Q: The target is an SH3b domain-containing protein from Streptomyces caelestis: MFASAAGFKCQPTSHDYMVVKEKAAVHAGFSANARVVDYVYKNNKVHAYWDCTNSSGNPWVCIGSCRVDDESISGRWVYRGNLKG

The starting minibinder is: MSARDARRLQLMIQLIINIFEEYQHKMKDLQEAAAQGESPQEVQQQAQKIQREFEREMARSLADLEKHLKKIAAKEAAASN

Predicted complex (target, then binder):
């Protein structure tokens, strides 16, 4: 478990999820305000490499190109509520 | 070395592990697609994309790690003066 002074918490993981939302945005960071970089669709399988709770308390997973540093967060991030598994 | 420097080093190493895990996961999925009948040409093209992505991400991550290690070494040398 990694907890940042900025108030977010992250841990590495290895877990498959199924997308449950019809069209789920993939963001460049773990916020709905981060730039959208792709979409995944209902019944797509995605693999999570990181679980994070952002500073607002919202759960996100990184499904690729993940970079988690106490100074920066980047990669392909999906809101956990759009997934099941 | 400071606790902050050590934590950043640990995160950089974890990133390298994640790059390798992503490569292995994608190659495993590709092997399964080939076993289920995806054409050899498609499989080769996807394998090349996965390999190029891995090489690019690993090269970037190793360069970042080298830069961080050089910063630590410079700080240790300055502290010894």
């Amino acid at each position: 478990m990694f907890a940042s002074a900025a108030g977010f918490k992250c841990q590495p993981t290895s877990h498959d999820y199924m997308v449950v939302k019809e069209k789920a945005a993939v963001h460049a960071g773990f916020s709905a305000n981060a730039r959208v970089v792709d979409y995944v669709y209902k019944n797509n399988k995605v693999h999570a490499y990181w679980d994070c709770t952002n500073s607002s308390g919202n759960p996100w997973v990184c499904i690729g190109s993940c970079r988690v540093d106490d100074e920066s967060i980047s990669g392909r991030w999906v809101y956990r509520g759009n997934l099941k598994g | 070395m400071s606790a902050r420097d050590a934590r950043r080093l640990q995160l950089m190493i974890q990133l390298i592990i994640n790059i390798f895990e992503e490569y292995q996961h994608k190659m495993k999925d590709l092997q399964e697609a080939a076993a289920q009948g995806e054409s050899p040409q498609e499989v080769q093209q996807q394998a090349q994309k996965i390999q190029r992505e891995f090489e690019r991400e690993m090269a970037r991550s190793l360069a970042d790690l080298e830069k961080h290690l050089k910063k630590i070494a410079a700080k240790e040398a300055a502290a010894s003066n």

A: All structures and binding changes here are computed predictions, not measurements.

Q: The binder's Leu15, in helix 1, rests against the target's Arg67. Does L15T strengthen binding?

A: Yes, predicted binding is much stronger, and this becomes the working design. Thr15 meets the same arginine, so the contacts don't explain the gain; a compact, uncharged side chain may simply fit better.

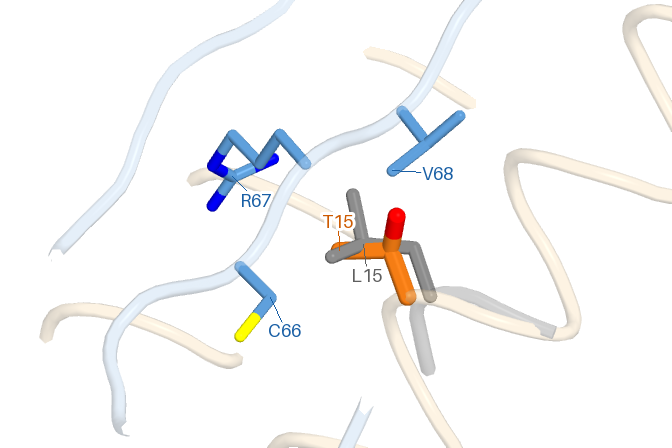
L15T, with the old side chain gray, the new one orange, and target Cys66, Arg67 and Val68 blue. The close-ups each come from a single predicted structure, whose polar contacts are dashed; the description keeps to bonds found in a majority of the models.

Q: Binder Ser61, in helix 2, hydrogen-bonds to target Arg67. Does S61Y compromise binding relative to the working design?

A: Yes, it is predicted to. Tyr61 only grazes that arginine, which loses its contact with binder Arg60 and its salt bridge with binder Asp64. The ring may crowd the site, outweighing new contacts from helix 1.

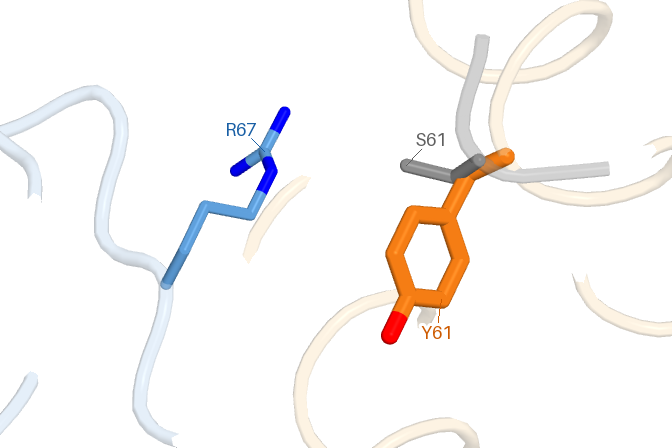
S61Y beside target Arg67.

Q: Binder Glu21 lies against target Tyr49, and binder Asp64 pairs with target Arg67. Does E21D with D64Y compromise recognition?

A: Yes, modelled recognition suffers badly. Asp21 keeps its contact, but Tyr64 only brushes target Asp69. Losing the salt bridge is a plausible cause, though neither swap is isolated.

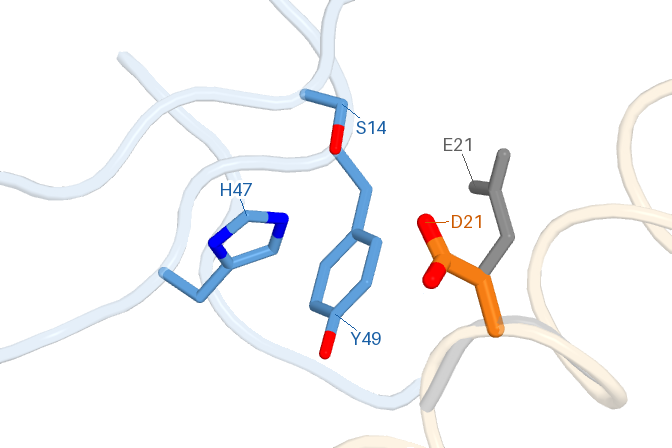
E21D with target Ser14, His47 and Tyr49.

Q: What's the verdict on S61L, again replacing the serine that bonds to target Arg67?

A: Unfavorable: much weaker predicted binding. Leu61 hardly meets the arginine, and binder Glu57 loses its salt bridge there. Both larger replacements fare poorly, suggesting limited room.

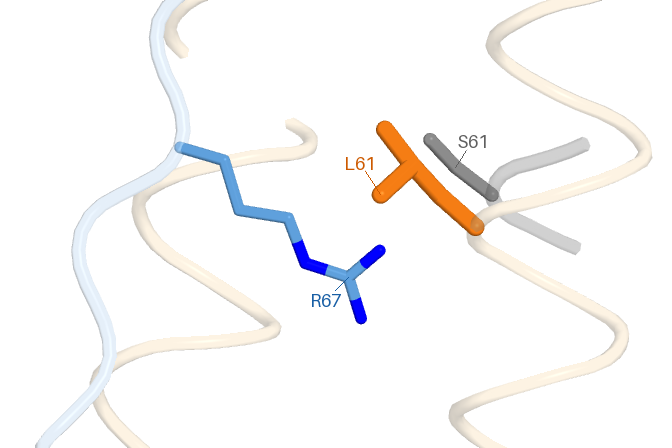
S61L beside target Arg67.

Q: Binder Glu53, in helix 2, only skims target Ser65. Does E53N strengthen binding?

A: No, computed binding stays about the same, so Glu53 remains. Asn53 makes equally faint contact, suggesting a peripheral position.

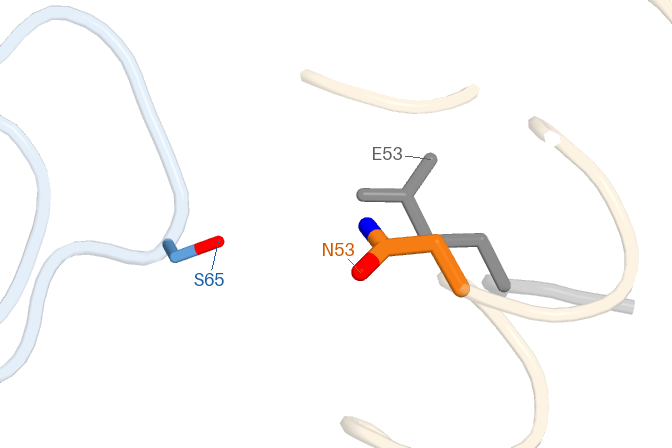
E53N near target Ser65.

Q: Binder Gln14 sits against target Pro12 and Trp50, while binder Arg60 touches the like-charged target Arg67. Does Q14F with R60K set the working design back?

A: Yes, predicted binding weakens. Phe14 adds contact with target Phe2 and Lys60 keeps the positive charges close, but binder Asp64 loses its salt bridge. That loss may outweigh the added aromatic contact; either swap could be responsible.

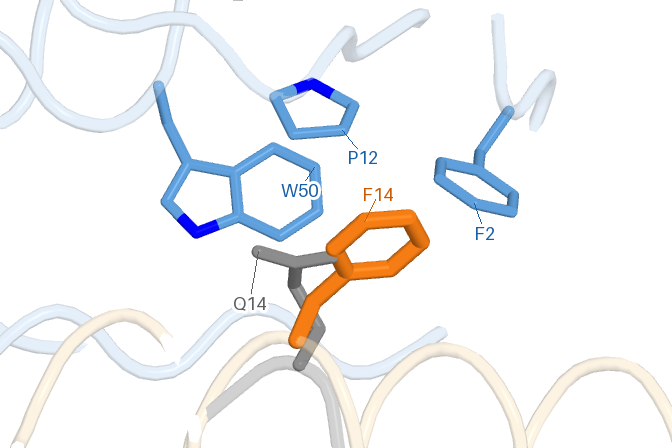
Q14F with target Phe2, Pro12 and Trp50.

Q: Binder Thr15 leans on target Arg67. Does T15D compromise recognition?

A: Yes, severely, in the prediction. Asp15 scarcely reaches target Cys66 and Arg67, and binder Glu57 and Ser61 lose their bonds to that arginine. An acid might seem a natural partner, but here it appears to disrupt the existing polar network.

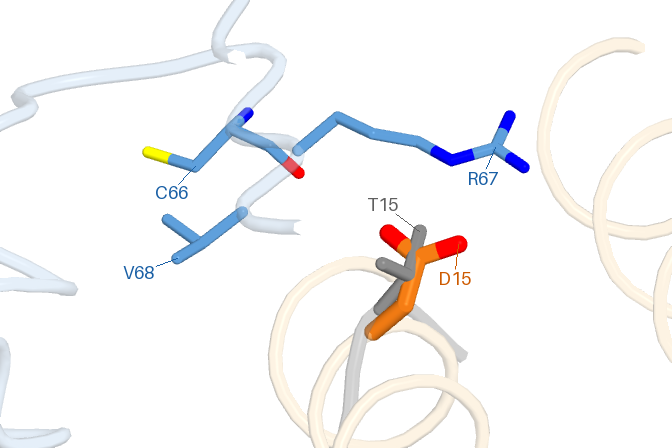
T15D with target Cys66, Arg67 and Val68.

Q: In helix 1, binder Arg8 brushes target Asp69. Binder Glu22 contacts target Tyr49 and Gly64 and hydrogen-bonds to the backbone of target Ser65. What's the verdict on R8Q with E22L?

A: Unfavorable: predicted binding is far weaker. The binder cannot be placed reliably, so its new contacts are unknown. Leucine cannot make the glutamate's hydrogen bond, which may contribute.

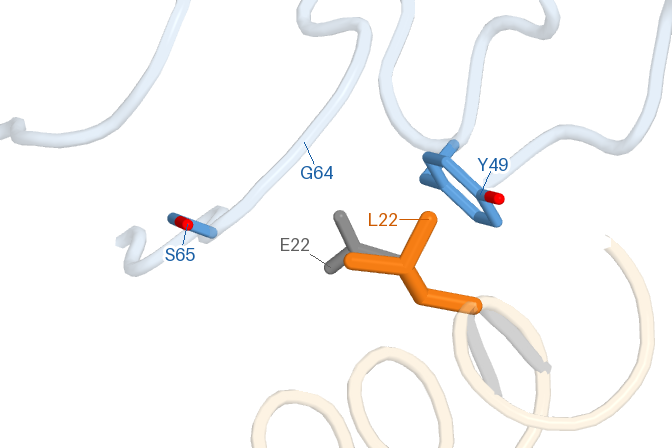
E22L laid onto the earlier design's pose, with target Tyr49, Gly64 and Ser65.

Q: Does E21F, replacing the glutamate against target Tyr49, strengthen binding?

A: No, modelled binding gets much weaker. Phe21 makes little contact with the tyrosine, and binder Arg60 no longer rests on target Arg67. Aromatic rings can stack, but the geometry here probably doesn't allow it.

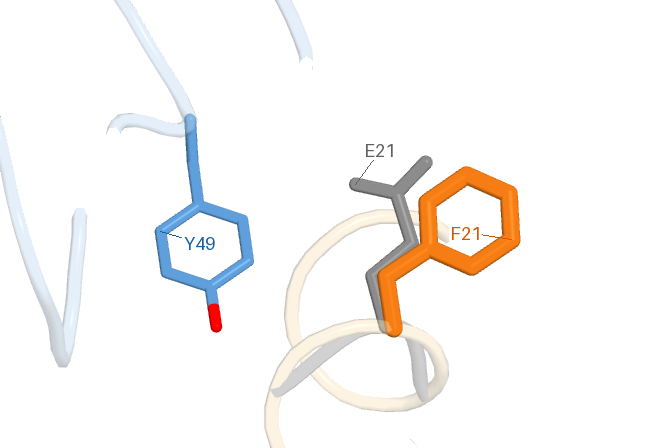
E21F beside target Tyr49.

Q: Binder Thr15 touches target Arg67, and binder Glu22 engages target Tyr49, Gly64 and Ser65. Does T15W with E22V compromise binding relative to the working design?

A: Yes, a large loss is predicted, and no dependable bound arrangement emerges. Tryptophan may be too bulky and valine lacks a hydrogen-bonding side chain, but their effects can't be separated.

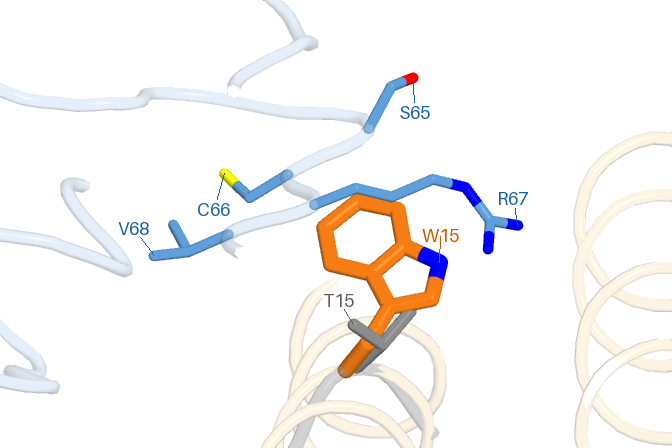
T15W laid onto the earlier design's pose, with target Ser65, Cys66, Arg67 and Val68.

Q: Binder Glu22 bonds to the target's Ser65 backbone, and binder Glu57, in helix 2, forms a salt bridge with target Arg67. Does E22Y with E57W compromise recognition?

A: Yes, computed recognition falls sharply. Tyr22 touches target Tyr49 and Gly64 without the hydrogen bond. Trp57 trades the bridge for contacts along target Gly64 to Cys66, including a backbone hydrogen bond. Binder Leu11, Thr15 and Glu21 lose contacts, suggesting the large rings displace helix 1.

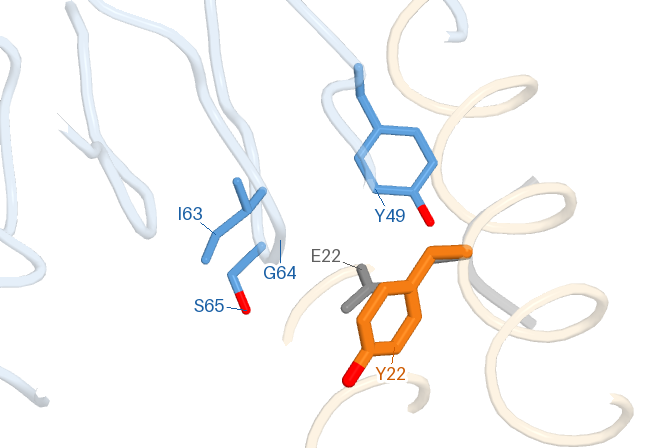
E22Y with target Tyr49, Ile63, Gly64 and Ser65.

Q: Binder Asn18, in helix 1, lightly touches target Tyr49, Trp50 and Cys66, while Glu38, in the binder's loop, has no steady target partner. What's the verdict on N18T with E38M?

A: Favorable: stronger predicted binding, and both swaps join the working design. Thr18 settles against target Tyr49, and binder Arg7 and Glu57 gain contacts. Threonine's methyl group may suit this aromatic patch. Met38 still has no steady partner, though its contribution can't be excluded.

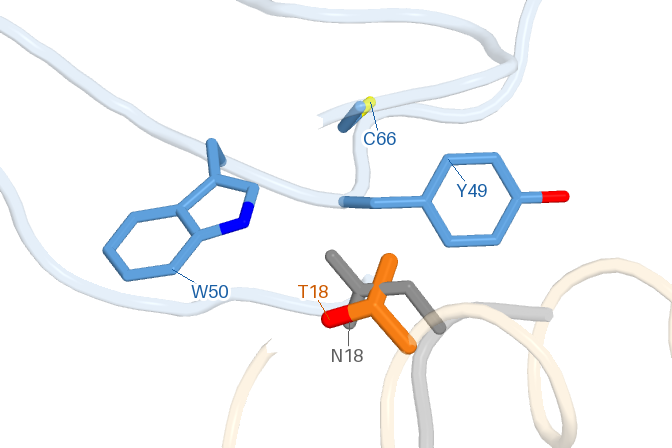
N18T with target Tyr49, Trp50 and Cys66.

Q: Binder Glu22 reaches the target's Ser65 backbone, and binder His25, a helical turn along, lies against target His47. Does E22D with H25L strengthen binding?

A: No, binding is expected to be far weaker. Leu25 keeps the histidine contact, while Asp22 hydrogen-bonds to target Tyr49 and loses target Gly64 and Ser65. Aspartate is probably too short despite its matching charge, although H25L may also matter.

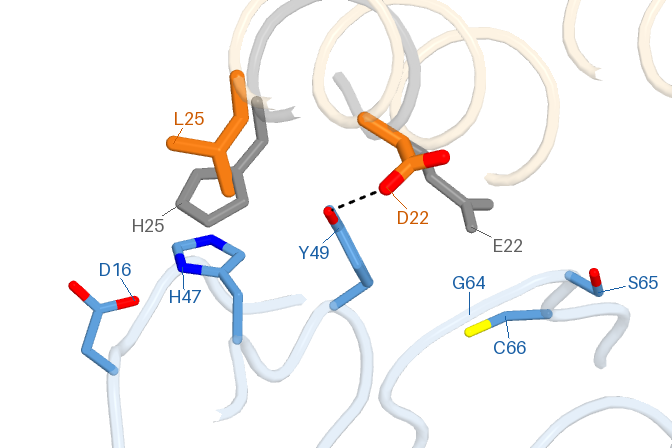
E22D and H25L with target Asp16, His47, Tyr49, Gly64, Ser65 and Cys66.

Q: Binder Glu21 rests on target Tyr49, and binder Glu57 holds target Arg67 through a salt bridge and a backbone hydrogen bond. Does E21A with E57D compromise binding?

A: No, it's a predicted improvement, and both swaps are kept. Ala21 largely releases the tyrosine, and Asp57 now hydrogen-bonds to target Ser65. Binder Ser61 loses its arginine bond, but binder Thr15 gains one to the target's Val68 backbone. The shorter side chains may together let the helices seat better.

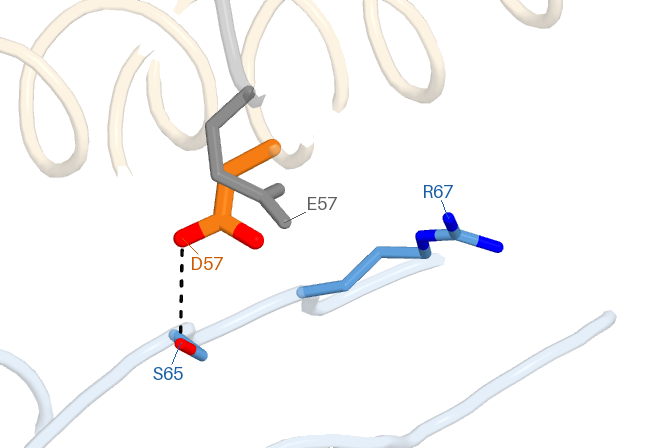
E57D with target Ser65 and Arg67.

Q: Binder Glu22 still spans target Tyr49, Gly64 and Ser65. Does E22S alone compromise recognition?

A: Yes, predicted recognition is much poorer. Ser22 retains only the tyrosine contact, and binder His25 loses its own contact with that ring. This supports a need for glutamate's reach as well as its polarity.

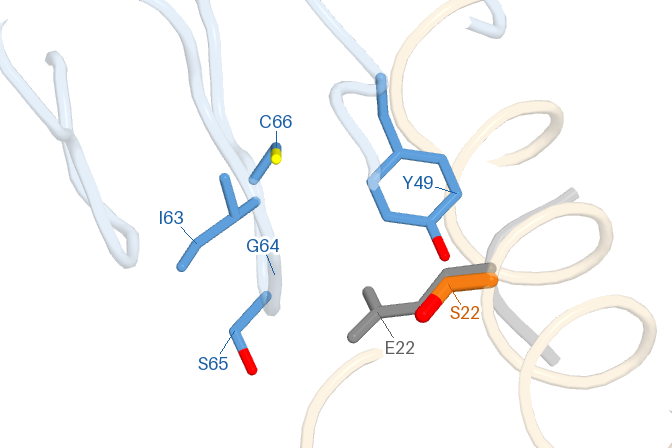
E22S with target Tyr49, Ile63, Gly64, Ser65 and Cys66.

Q: Binder Asp57 bonds to target Ser65, and binder Arg60 sits near the positive target Arg67. What's the verdict on D57S with R60V?

A: Unfavorable: weaker modelled binding. Val60 removes the like-charge pairing, but Ser57 has no stable contact, and binder Thr15 and Thr18 lose hydrogen bonds to target Val68 and Trp50. Those losses probably outweigh any relief from repulsion.

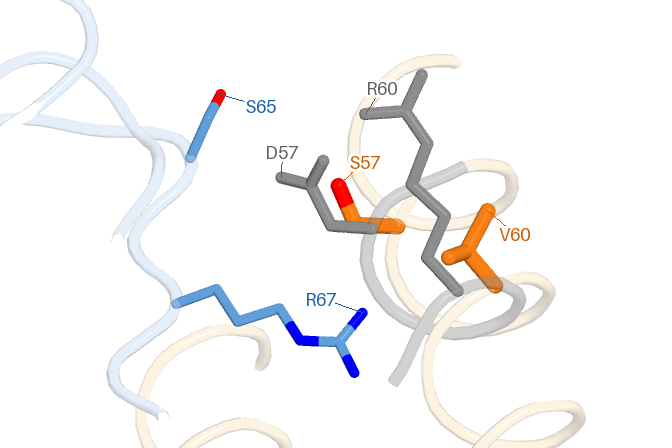
R60V and D57S with target Ser65 and Arg67.

Q: Binder Gln10, in helix 1, lies against target Phe2. Does Q10N strengthen binding?

A: No, predicted binding is essentially unchanged, and Gln10 stays. Asn10 touches the same ring, so the shorter amide apparently suffices.

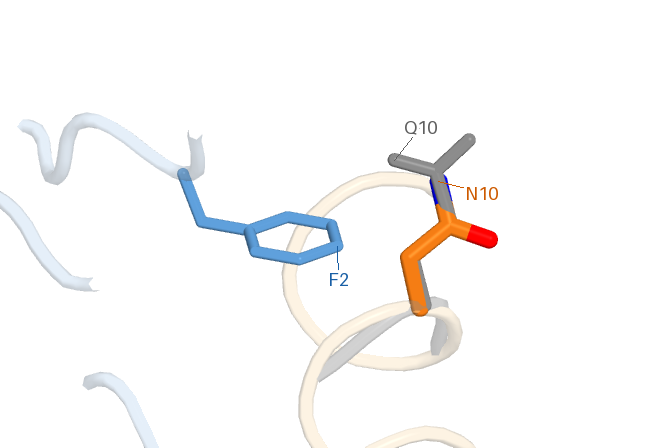
Q10N beside target Phe2.

Q: Binder Gln10 and Leu11 both touch target Phe2, with the leucine also meeting target Val68 and Asp69. Does Q10R with L11A compromise binding relative to the working design?

A: Yes, computed binding weakens. Arg10 finds no lasting partner, Ala11 keeps only target Asp69, and binder Gln14 loses target Phe2. Reduced hydrophobic contact is the likely cost, though neither swap can be singled out.

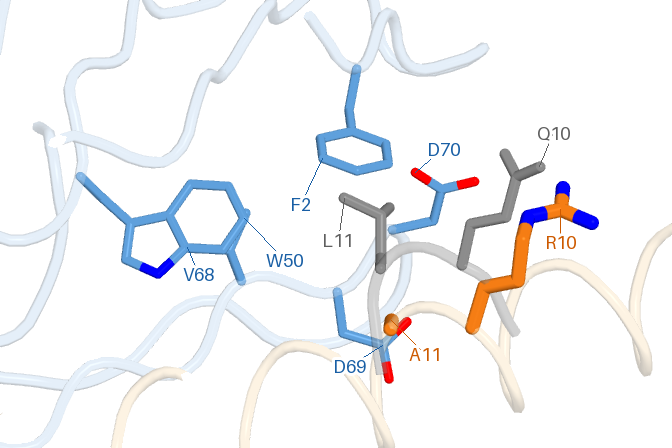
L11A and Q10R with target Phe2, Trp50, Val68, Asp69 and Asp70.

Q: Which design is best overall?

A: The one carrying L15T, N18T, E21A, E38M and E57D, predicted to bind far better than the start: MSARDARRLQLMIQTIITIFAEYQHKMKDLQEAAAQGMSPQEVQQQAQKIQREFERDMARSLADLEKHLKKIAAKEAAASN

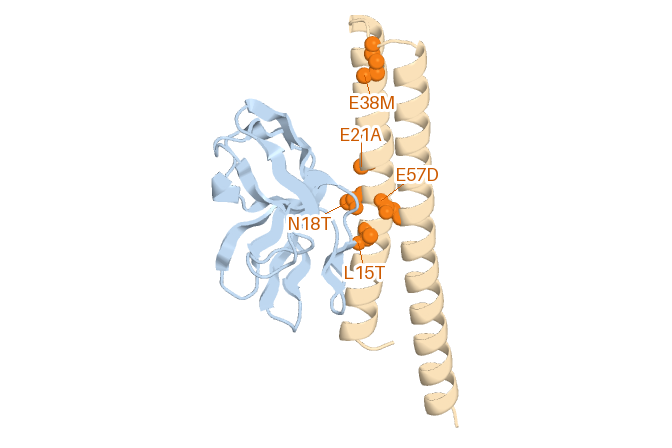
The final complex, with the target pale blue, the binder pale orange and the changed side chains as orange spheres.

Q: What does this target want from a binder?

A: Along the binder's helix 1, the predictions favor Glu22, long enough to hydrogen-bond to the target's Ser65 backbone, and compact threonines at 15 and 18, bonding to the target's Val68 backbone and Trp50. Hydrophobic Leu11 joins the binder's amides at 10 and 14 around target Phe2. At the ends, binder Arg8 pairs with target Asp69 and Glu71, and binder His25 meets target His47 and Tyr49.

On helix 2, they favor binder Asp57 by target Ser65, a gain seen together with a small Ala21 on helix 1, and retain binder Asp64's salt bridge to target Arg67. They argue against bulk at binder positions 21 and 61, aspartate at 15, shortening Glu22 or removing its hydrogen bond, and uncovering target Phe2.